# Substitutions in a minibinder against ferredoxin

The target is a ferredoxin from Dehalococcoidia.

Target sequence: MAKVLIIEYQKCNGCNDCETACAMHFTGKDDPLQSRIRVIKTEEKGVWVPVTCQHCKDAPCIEACPAKALWRETKLDRVLINQDKCIGCKTCVTVCPFGGISFNKVTQQIMKCDFCDGDPACVRVCEPEALRYADVTELSIMKRSRIADKYFSLYMDKGSGIDPESE

Starting binder sequence: GYGYEDDEEYEEAVREARILFNIALLNYYDFYDEEFRKLQKFINKKYQKVTKNRKKFEEIAKVFFKALESDDDEDFLEFLELLKKLA

Predicted starting complex, target first:
């Protein structure tokens, strides 16, 4: 089964080691502008959220790319970008719901996570384990059933036979 | 300006809140289950509608950030209930 990058933001301590490791992996330099993962510090005390590409099954970035530079690789079940096809329009940055795609001002290219070819540097350095690279079934077992039941309860009670996708 | 000094600051706050909301949902969803992806799209549509109204956004943002800080799932459900009411 394919592995995914799991973000358990409640465990994040705000150390930014993931940003450093990501930048070092791709450039050999500790420059946060070269990191493909970012830690958003909220205005609320003690809340830090790591943000990166989620390699979506229904990837808005792939659908929106006019040059078809973004594509899904089956080996690691990840979304990749072919820089030779990219025209620099930045549409993928705009449509990403996770803020996981950015424009690199140093290289003048679109950048996003590629799982480090199956060995994510950000996971290796994350001591609190806010970031994990694991089988998707591990994610779904942890919290799904309790919240899913409540979501369906809220939703089904409102829908008197109404299709969810209609409203 | 009745919460933010200009429209650009407001739009950045909305964009950031939308990103944080989507990441938070990954802790409660199997992103790879088709049924939950459909429900996520439905709830995201309602969140986008609510965040277009500045007063509704300011109201729901308080509850949302409280839920982010909490390790109690009931706070996240309170946020989702408020989103349902405001949409």
């Amino acid at each position: 089964m394919a592995k995914v990058l799991i973000i358990e933001y409640q465990k994040c301590n705000g150390c930014n080691d993931c940003e450093t490791a990501c930048a070092m992996h791709f450039t050999g330099k500790d420059d946060p502008l070269q990191s493909r993962i970012r830690v958003i510090k909220t205005e609320e005390k003690g809340v830090w959220v790591p943000v990166t590409c989620q390699h979506c099954k229904d990837a808005p970035c792939i659908e929106a790319c006019p040059a078809k530079a973004l594509w899904r690789e089956t080996k690691l079940d990840r979304v990749l970008i072919n820089q030779d096809k990219c025209i620099g329009c930045k549409t993928c940055v705009t449509v990403c719901p996770f803020g996981g795609i950015s424009f690199n001002k140093v290289t003048q290219q679109i950048m996003k996570c590629d799982f480090c070819d199956g060995d994510p540097a950000c996971v290796r350095v994350c001591e609190p384990e806010a970031l994990r690279y694991a089988d998707v079934t591990e994610l779904s077992i942890m919290k799904r059933s309790r919240i899913a039941d409540k979501y369906f309860s809220l939703y089904m009670d409102k829908g008197s036979g109404i299709d969810p996708e209609s409203e | 300006g009745y919460g933010y000094e200009d429209d650009e600051e407001y739009e950045e706050a909305v964009r950031e809140a939308r990103i944080l909301f989507n990441i938070a949902l990954l802790n409660y969803y199997d992103f790879y289950d088709e049924e939950f992806r459909k429900l996520q799209k439905f709830i995201n549509k309602k969140y986008q509608k609510v965040t277009k109204n500045r007063k509704k956004f300011e109201e729901i943002a308080k509850v949302f950030f409280k839920a982010l800080e909490s390790d109690d799932d009931e706070d996240f459900l309170e946020f989702l209930e408020l989103l349902k009411k405001l949409a």

Every structure and effect described here comes from computational prediction, not measurement.

## Glu16 to Pro and Phe42 to Trp

With Glu16 to Pro and Phe42 to Trp, the binder is expected to bind far less tightly than the parent sequence, the best design so far. In the parent, Glu16 touches target Ile40 and Phe42 touches target Tyr155. The variant has no reliable modelled complex. Proline may disrupt helix 1, although Trp42 could also contribute.

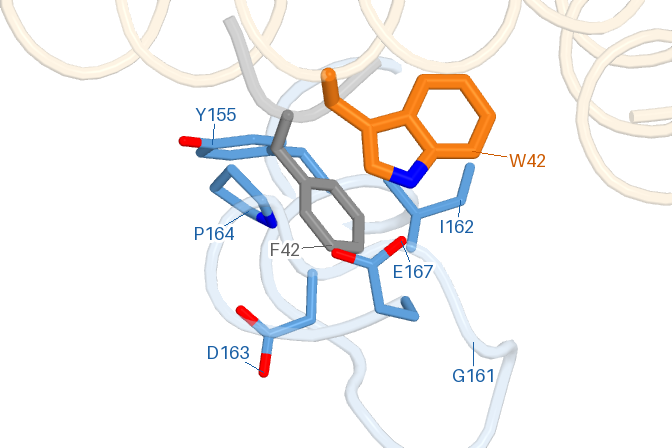
Phe42 to Trp, with the old side chain gray, the new one orange, and target residues including Tyr155 blue. Here and below, any dashes link polar atoms that lie close in one sampled model; the text follows the consensus of the predictions, so the two can differ.

## Ala24 to Trp and Glu35 to Val

In a word, the prediction for Ala24 to Trp and Glu35 to Val is neutral. Trp24 keeps alanine's contact with target Tyr9 and adds a hydrogen bond to it, while Val35 meets target Phe152 as glutamate did. The extra bond brings no evident net gain, and the parent stays.

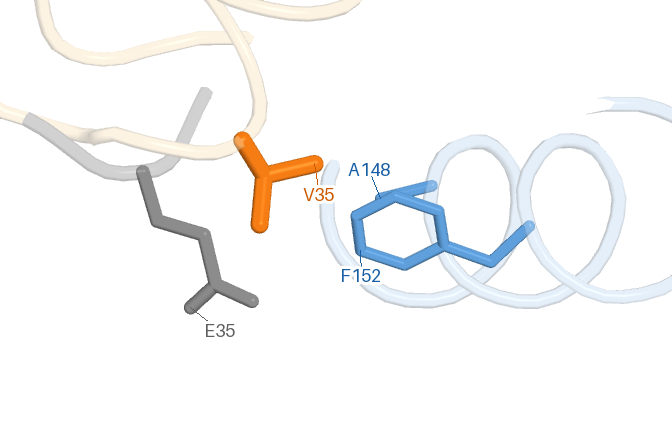
Glu35 to Val, with target Ala148 and Phe152.

## Leu20 to Pro and Leu77 to Phe

Predicted binding after Leu20 to Pro and Leu77 to Phe is far worse than the parent's. Leu20 normally rests against target Ile40 and Val49, and Leu77 against target Ile147 and Lys150. The variant cannot be placed confidently. Proline plausibly both distorts helix 1 and removes hydrophobic contact.

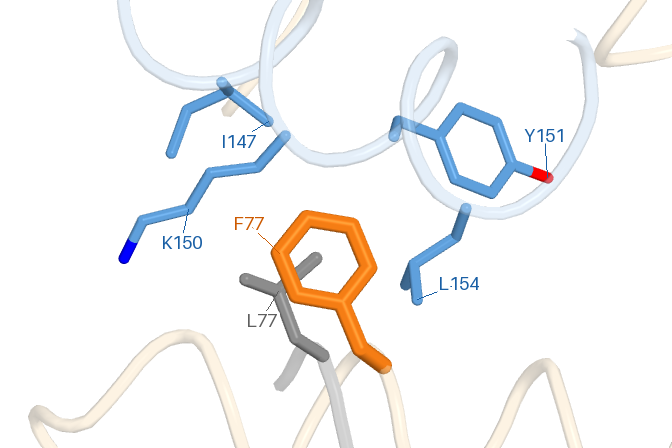
Leu77 to Phe, with target Ile147, Lys150, Tyr151 and Leu154.

## Glu16 to Ala, Asn27 to Ser and Phe42 to Tyr

Introducing Glu16 to Ala, Asn27 to Ser and Phe42 to Tyr sharply lowers predicted affinity. The original residues touch target Ile40, Tyr9 and Tyr155, respectively. Shortening the first two may remove useful contact, but without a dependable model the cause remains open.

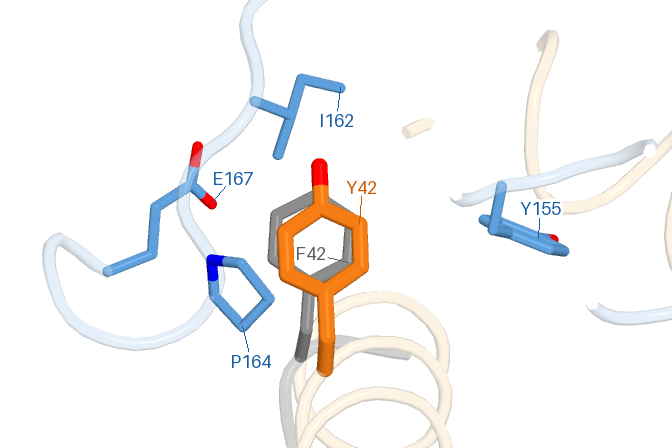
Phe42 to Tyr, with target Tyr155, Ile162, Pro164 and Glu167.

## Leu20 to Glu and Glu74 to Ile

Consider Leu20 to Glu and Glu74 to Ile. They greatly hurt predicted binding, leaving no trustworthy complex. The first puts a charge where leucine met the nonpolar target residues Ile40 and Val49. The second removes the acid from a salt bridge with target Lys150. Either could be costly.

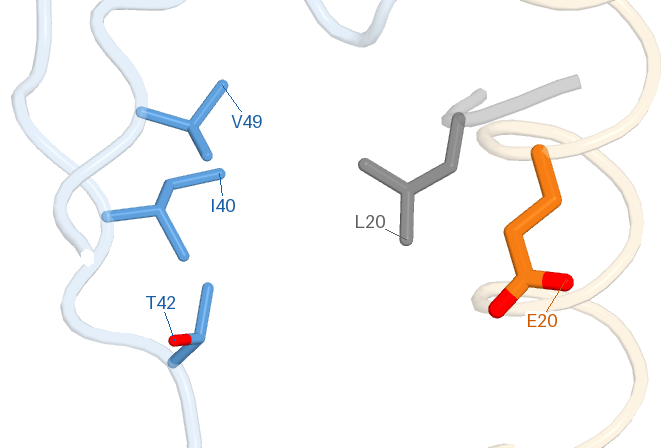
Leu20 to Glu, with target Ile40, Thr42 and Val49.

## Ile19 to Met, Leu20 to Tyr and Glu81 to Asn

With Ile19 to Met, Leu20 to Tyr and Glu81 to Asn in place, predicted binding falls steeply. In the parent, Ile19 meets target Val51, Phe98 and Gly99, and Glu81 meets target Leu154. The variant's placement is uncertain. Pro, Glu and Tyr at position 20 all accompany large losses, suggesting that leucine's shape and hydrophobicity matter, though none is tested alone.

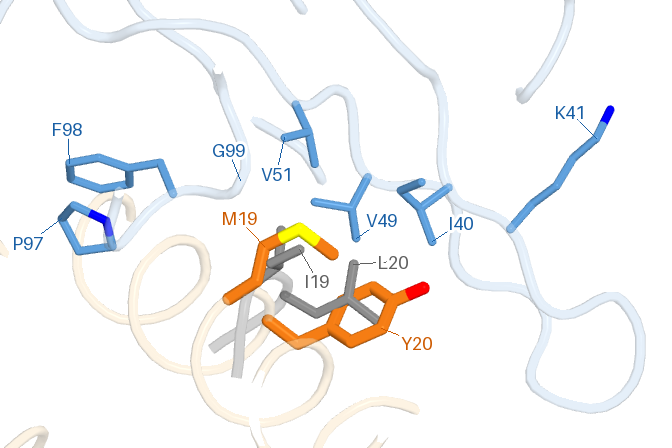
Ile19 to Met and Leu20 to Tyr, with target Ile40, Val49, Val51 and Phe98.

## Asn22 to Phe, Phe65 to Lys and Leu80 to Trp

With Asn22 to Phe, Phe65 to Lys and Leu80 to Trp, binding is expected to be much weaker. Asn22 donates a hydrogen bond to the backbone of target Pro97, which a phenyl ring cannot do. Phe65 and Leu80 originally touch target Thr42 and Tyr151, respectively. No credible complex emerges to distinguish the three effects.

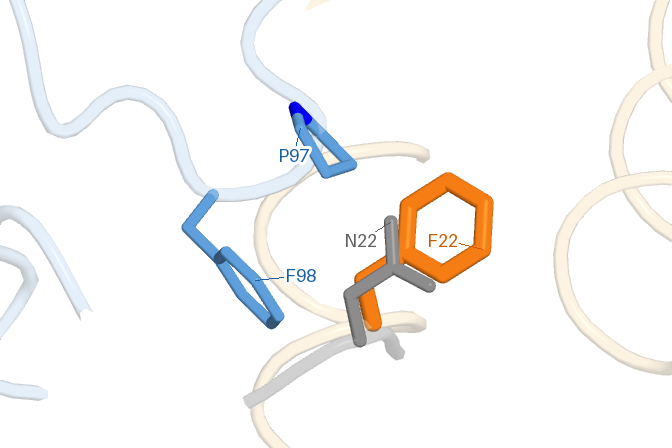
Asn22 to Phe, with target Pro97 and Phe98.

## Asn27 to Gln, Glu35 to Asn and Lys84 to Glu

The prediction for Asn27 to Gln, Glu35 to Asn and Lys84 to Glu comes down to one word: better. Gln27 retains contact with target Tyr9, and its longer amide side chain reaches the backbone of target Ile7 to form a hydrogen bond. Asn35 largely withdraws from target Phe152. Position 84 trades a hydrogen bond to the backbone of target Leu154 for contact with target Tyr155. Individual contributions are unresolved, and all three substitutions enter the parent sequence.

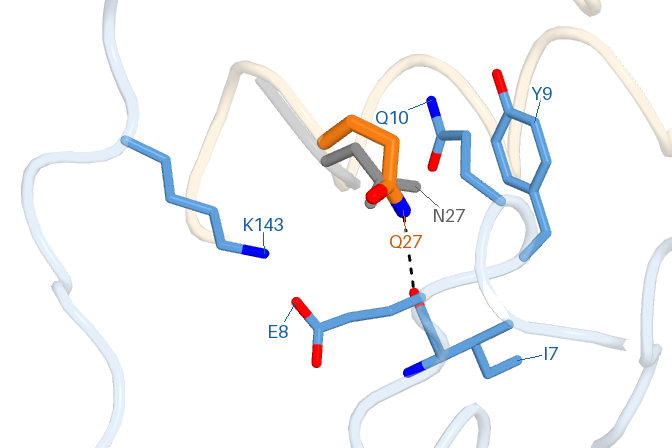
Asn27 to Gln, with target Ile7, Tyr9 and Gln10.

## Phe65 to Tyr and Asp71 to Asn

Modelled binding after Phe65 to Tyr and Asp71 to Asn is better than the parent's. Tyr65, in helix 3, preserves the ring's contacts with target Thr42 and Glu44. Loop residue Asp71 had no consistent partner, whereas the neutral Asn71 hydrogen-bonds to target Tyr9 and touches Gln10. The backbone of binder Leu68 also bonds to Tyr9, although Gln27 loses its bond to target Ile7. Better anchoring around Tyr9 may explain the gain. Both substitutions are carried forward.

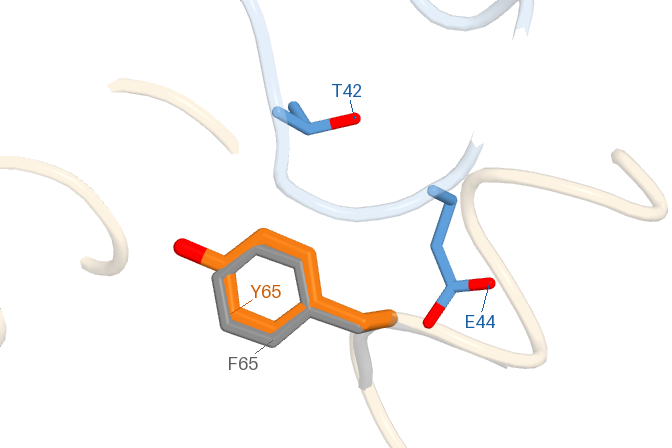
Phe65 to Tyr, with target Thr42 and Glu44.

## Glu16 to Tyr, Arg18 to Leu and Tyr28 to Phe

Introducing Glu16 to Tyr, Arg18 to Leu and Tyr28 to Phe lowers predicted affinity. Tyr16 still touches target Ile40, and position 18 remains peripheral. Phe28, lacking the hydroxyl, shifts from target Ser145 and Ala148 to Ile147 and Tyr151. Binder Ile19 loses target Val51, and binder Leu77 loses Tyr151, so the rearrangement may cost more than it supplies.

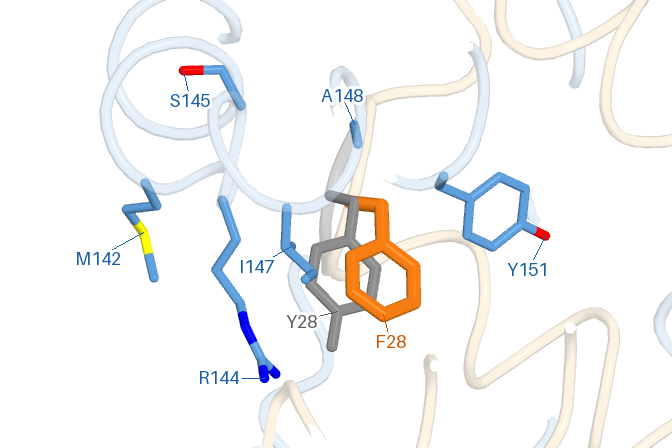
Tyr28 to Phe, with target Ser145, Ile147, Ala148 and Tyr151.

## Ile23 to Val and Asp30 to Asn

Now take Ile23 to Val and Asp30 to Asn. They leave predicted binding about unchanged. The smaller Val23 keeps target Ile7, Val49 and Val51 but loses Phe98, which binder Phe31 picks up. Asn30 touches target Leu139, where aspartate had no regular partner. These changes may offset one another, and the parent stays.

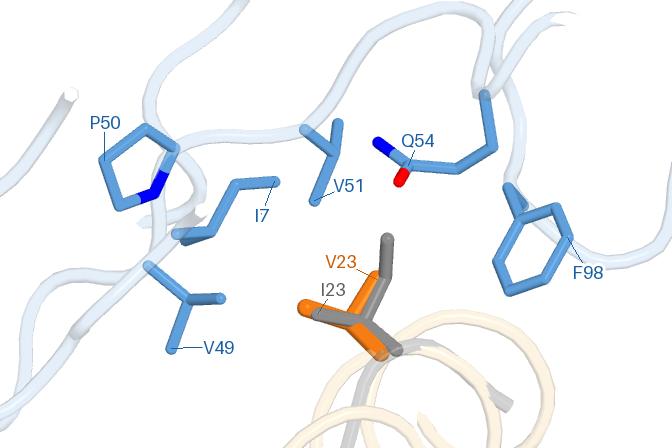
Ile23 to Val, with target Ile7, Val49, Val51 and Phe98.

## Lys46 to Ile and Leu68 to Gln

With Lys46 to Ile and Leu68 to Gln in place, predicted binding falls. Position 46 makes no lasting target contact either way. Gln68 keeps leucine's contacts with target Tyr9 and Val47 and adds a hydrogen bond to target Thr42. That bond may not repay the cost of placing a polar amide against a largely hydrophobic surface.

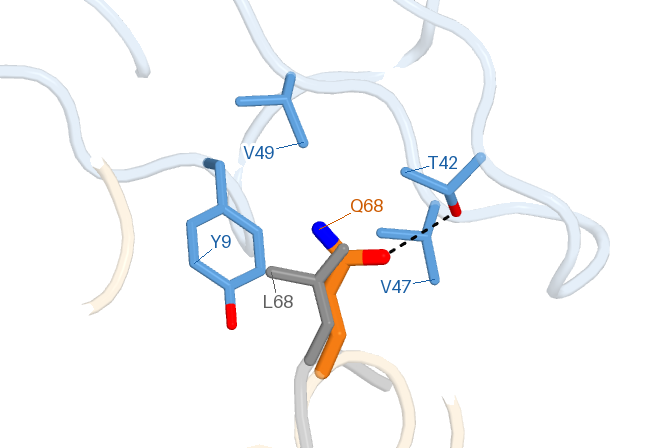
Leu68 to Gln, with target Tyr9, Thr42, Val47 and Val49.

## Ile23 to Val and Glu84 to Lys

With Ile23 to Val and Glu84 to Lys, the binder is expected to bind about as tightly as the parent, which is retained. Of isoleucine's partners, Val23 now holds only target Ile7. Lys84 restores the hydrogen bond to the backbone of target Leu154, where Glu84 only grazed nearby tyrosines. Valine again seems tolerated, and Glu84 appears dispensable.

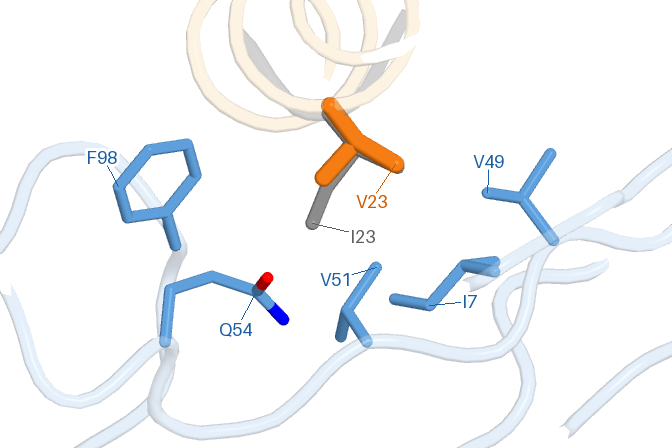
Ile23 to Val, with target Ile7, Val49, Val51, Gln54 and Phe98.

## Tyr29 to Trp, Leu68 to Trp and Asn71 to Ser

In short, the prediction for Tyr29 to Trp, Leu68 to Trp and Asn71 to Ser is much worse. Trp29 engages target Ile147, Ala148 and Tyr151, where tyrosine made little contact. Trp68 reaches target Val49 but loses the backbone hydrogen bond to target Tyr9. Ser71 bonds to target Gln10 instead of Tyr9. Losing these anchors may outweigh the added contact.

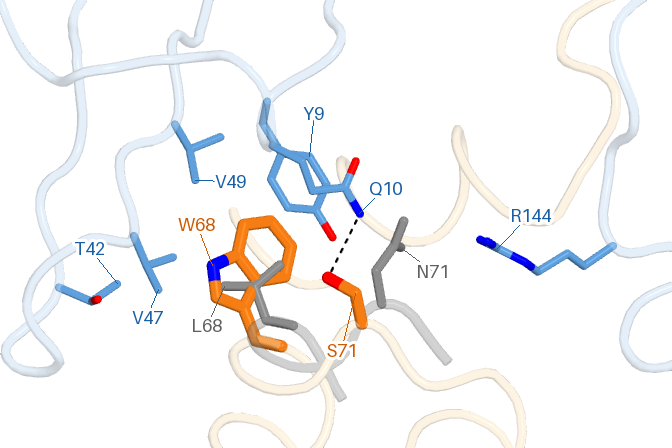
Leu68 to Trp and Asn71 to Ser, with target Tyr9, Gln10, Val47 and Val49.

## Gln27 to Leu, Leu68 to Phe and Leu80 to Ile

Computed binding after Gln27 to Leu, Leu68 to Phe and Leu80 to Ile is far worse than the parent's. Leu27 settles against target Tyr9, which glutamine only brushed. Phe68 keeps leucine's interactions and adds target Val49. Ile80 moves its backbone hydrogen bond from target Tyr151 to Tyr155, and binder Ile23 loses target Ile7. These contacts do not readily explain so large a loss.

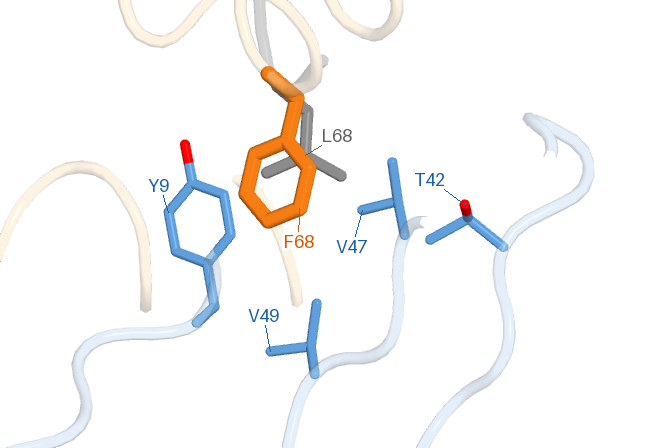
Leu68 to Phe, with target Tyr9, Thr42, Val47 and Val49.

## What this target wants from a binder

The best design carries Asn27 to Gln, Glu35 to Asn, Phe65 to Tyr, Asp71 to Asn and Lys84 to Glu. It is predicted to bind far better than the starting binder, with a confidently modelled interface.

Final binder sequence: GYGYEDDEEYEEAVREARILFNIALLQYYDFYDENFRKLQKFINKKYQKVTKNRKKFEEIAKVFYKALESNDDEDFLEFLELLEKLA

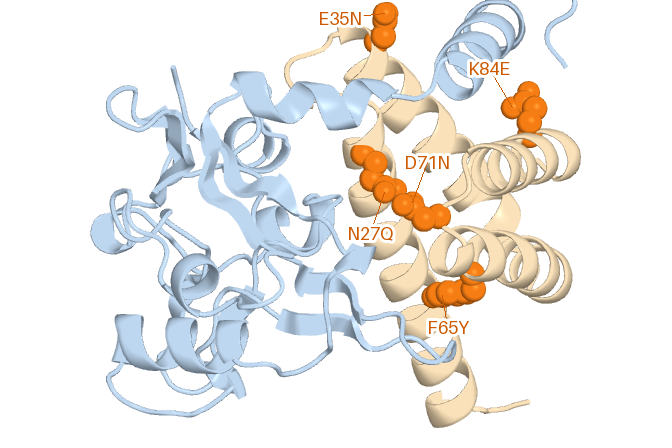
The final complex, with the target pale blue, the binder pale orange, and side chains that differ from the start as orange spheres.

The predictions favor aliphatic side chains at binder positions 19, 20 and 23, covering target Ile7, Ile40, Val49, Val51 and Phe98. Position 20 appears to prefer leucine, while 23 accepts isoleucine or valine. Nearby, the amide of binder Asn22 bonds to the backbone of target Pro97.

Around target Tyr9, they favor binder Leu68 and a neutral hydrogen-bonding partner, Asn71, with binder Tyr65 against target Thr42 and Glu44. Binder Leu77 and Leu80 supply hydrophobic contact with target Tyr151.

The predictions argue against proline in helix 1 and against polar or aromatic replacements for Leu20 and Leu68. Variants replacing Glu16, Phe42 or Leu80 also consistently fare worse. Because every variant combines substitutions, these preferences remain inferences, and an added contact alone is a poor guide to predicted affinity.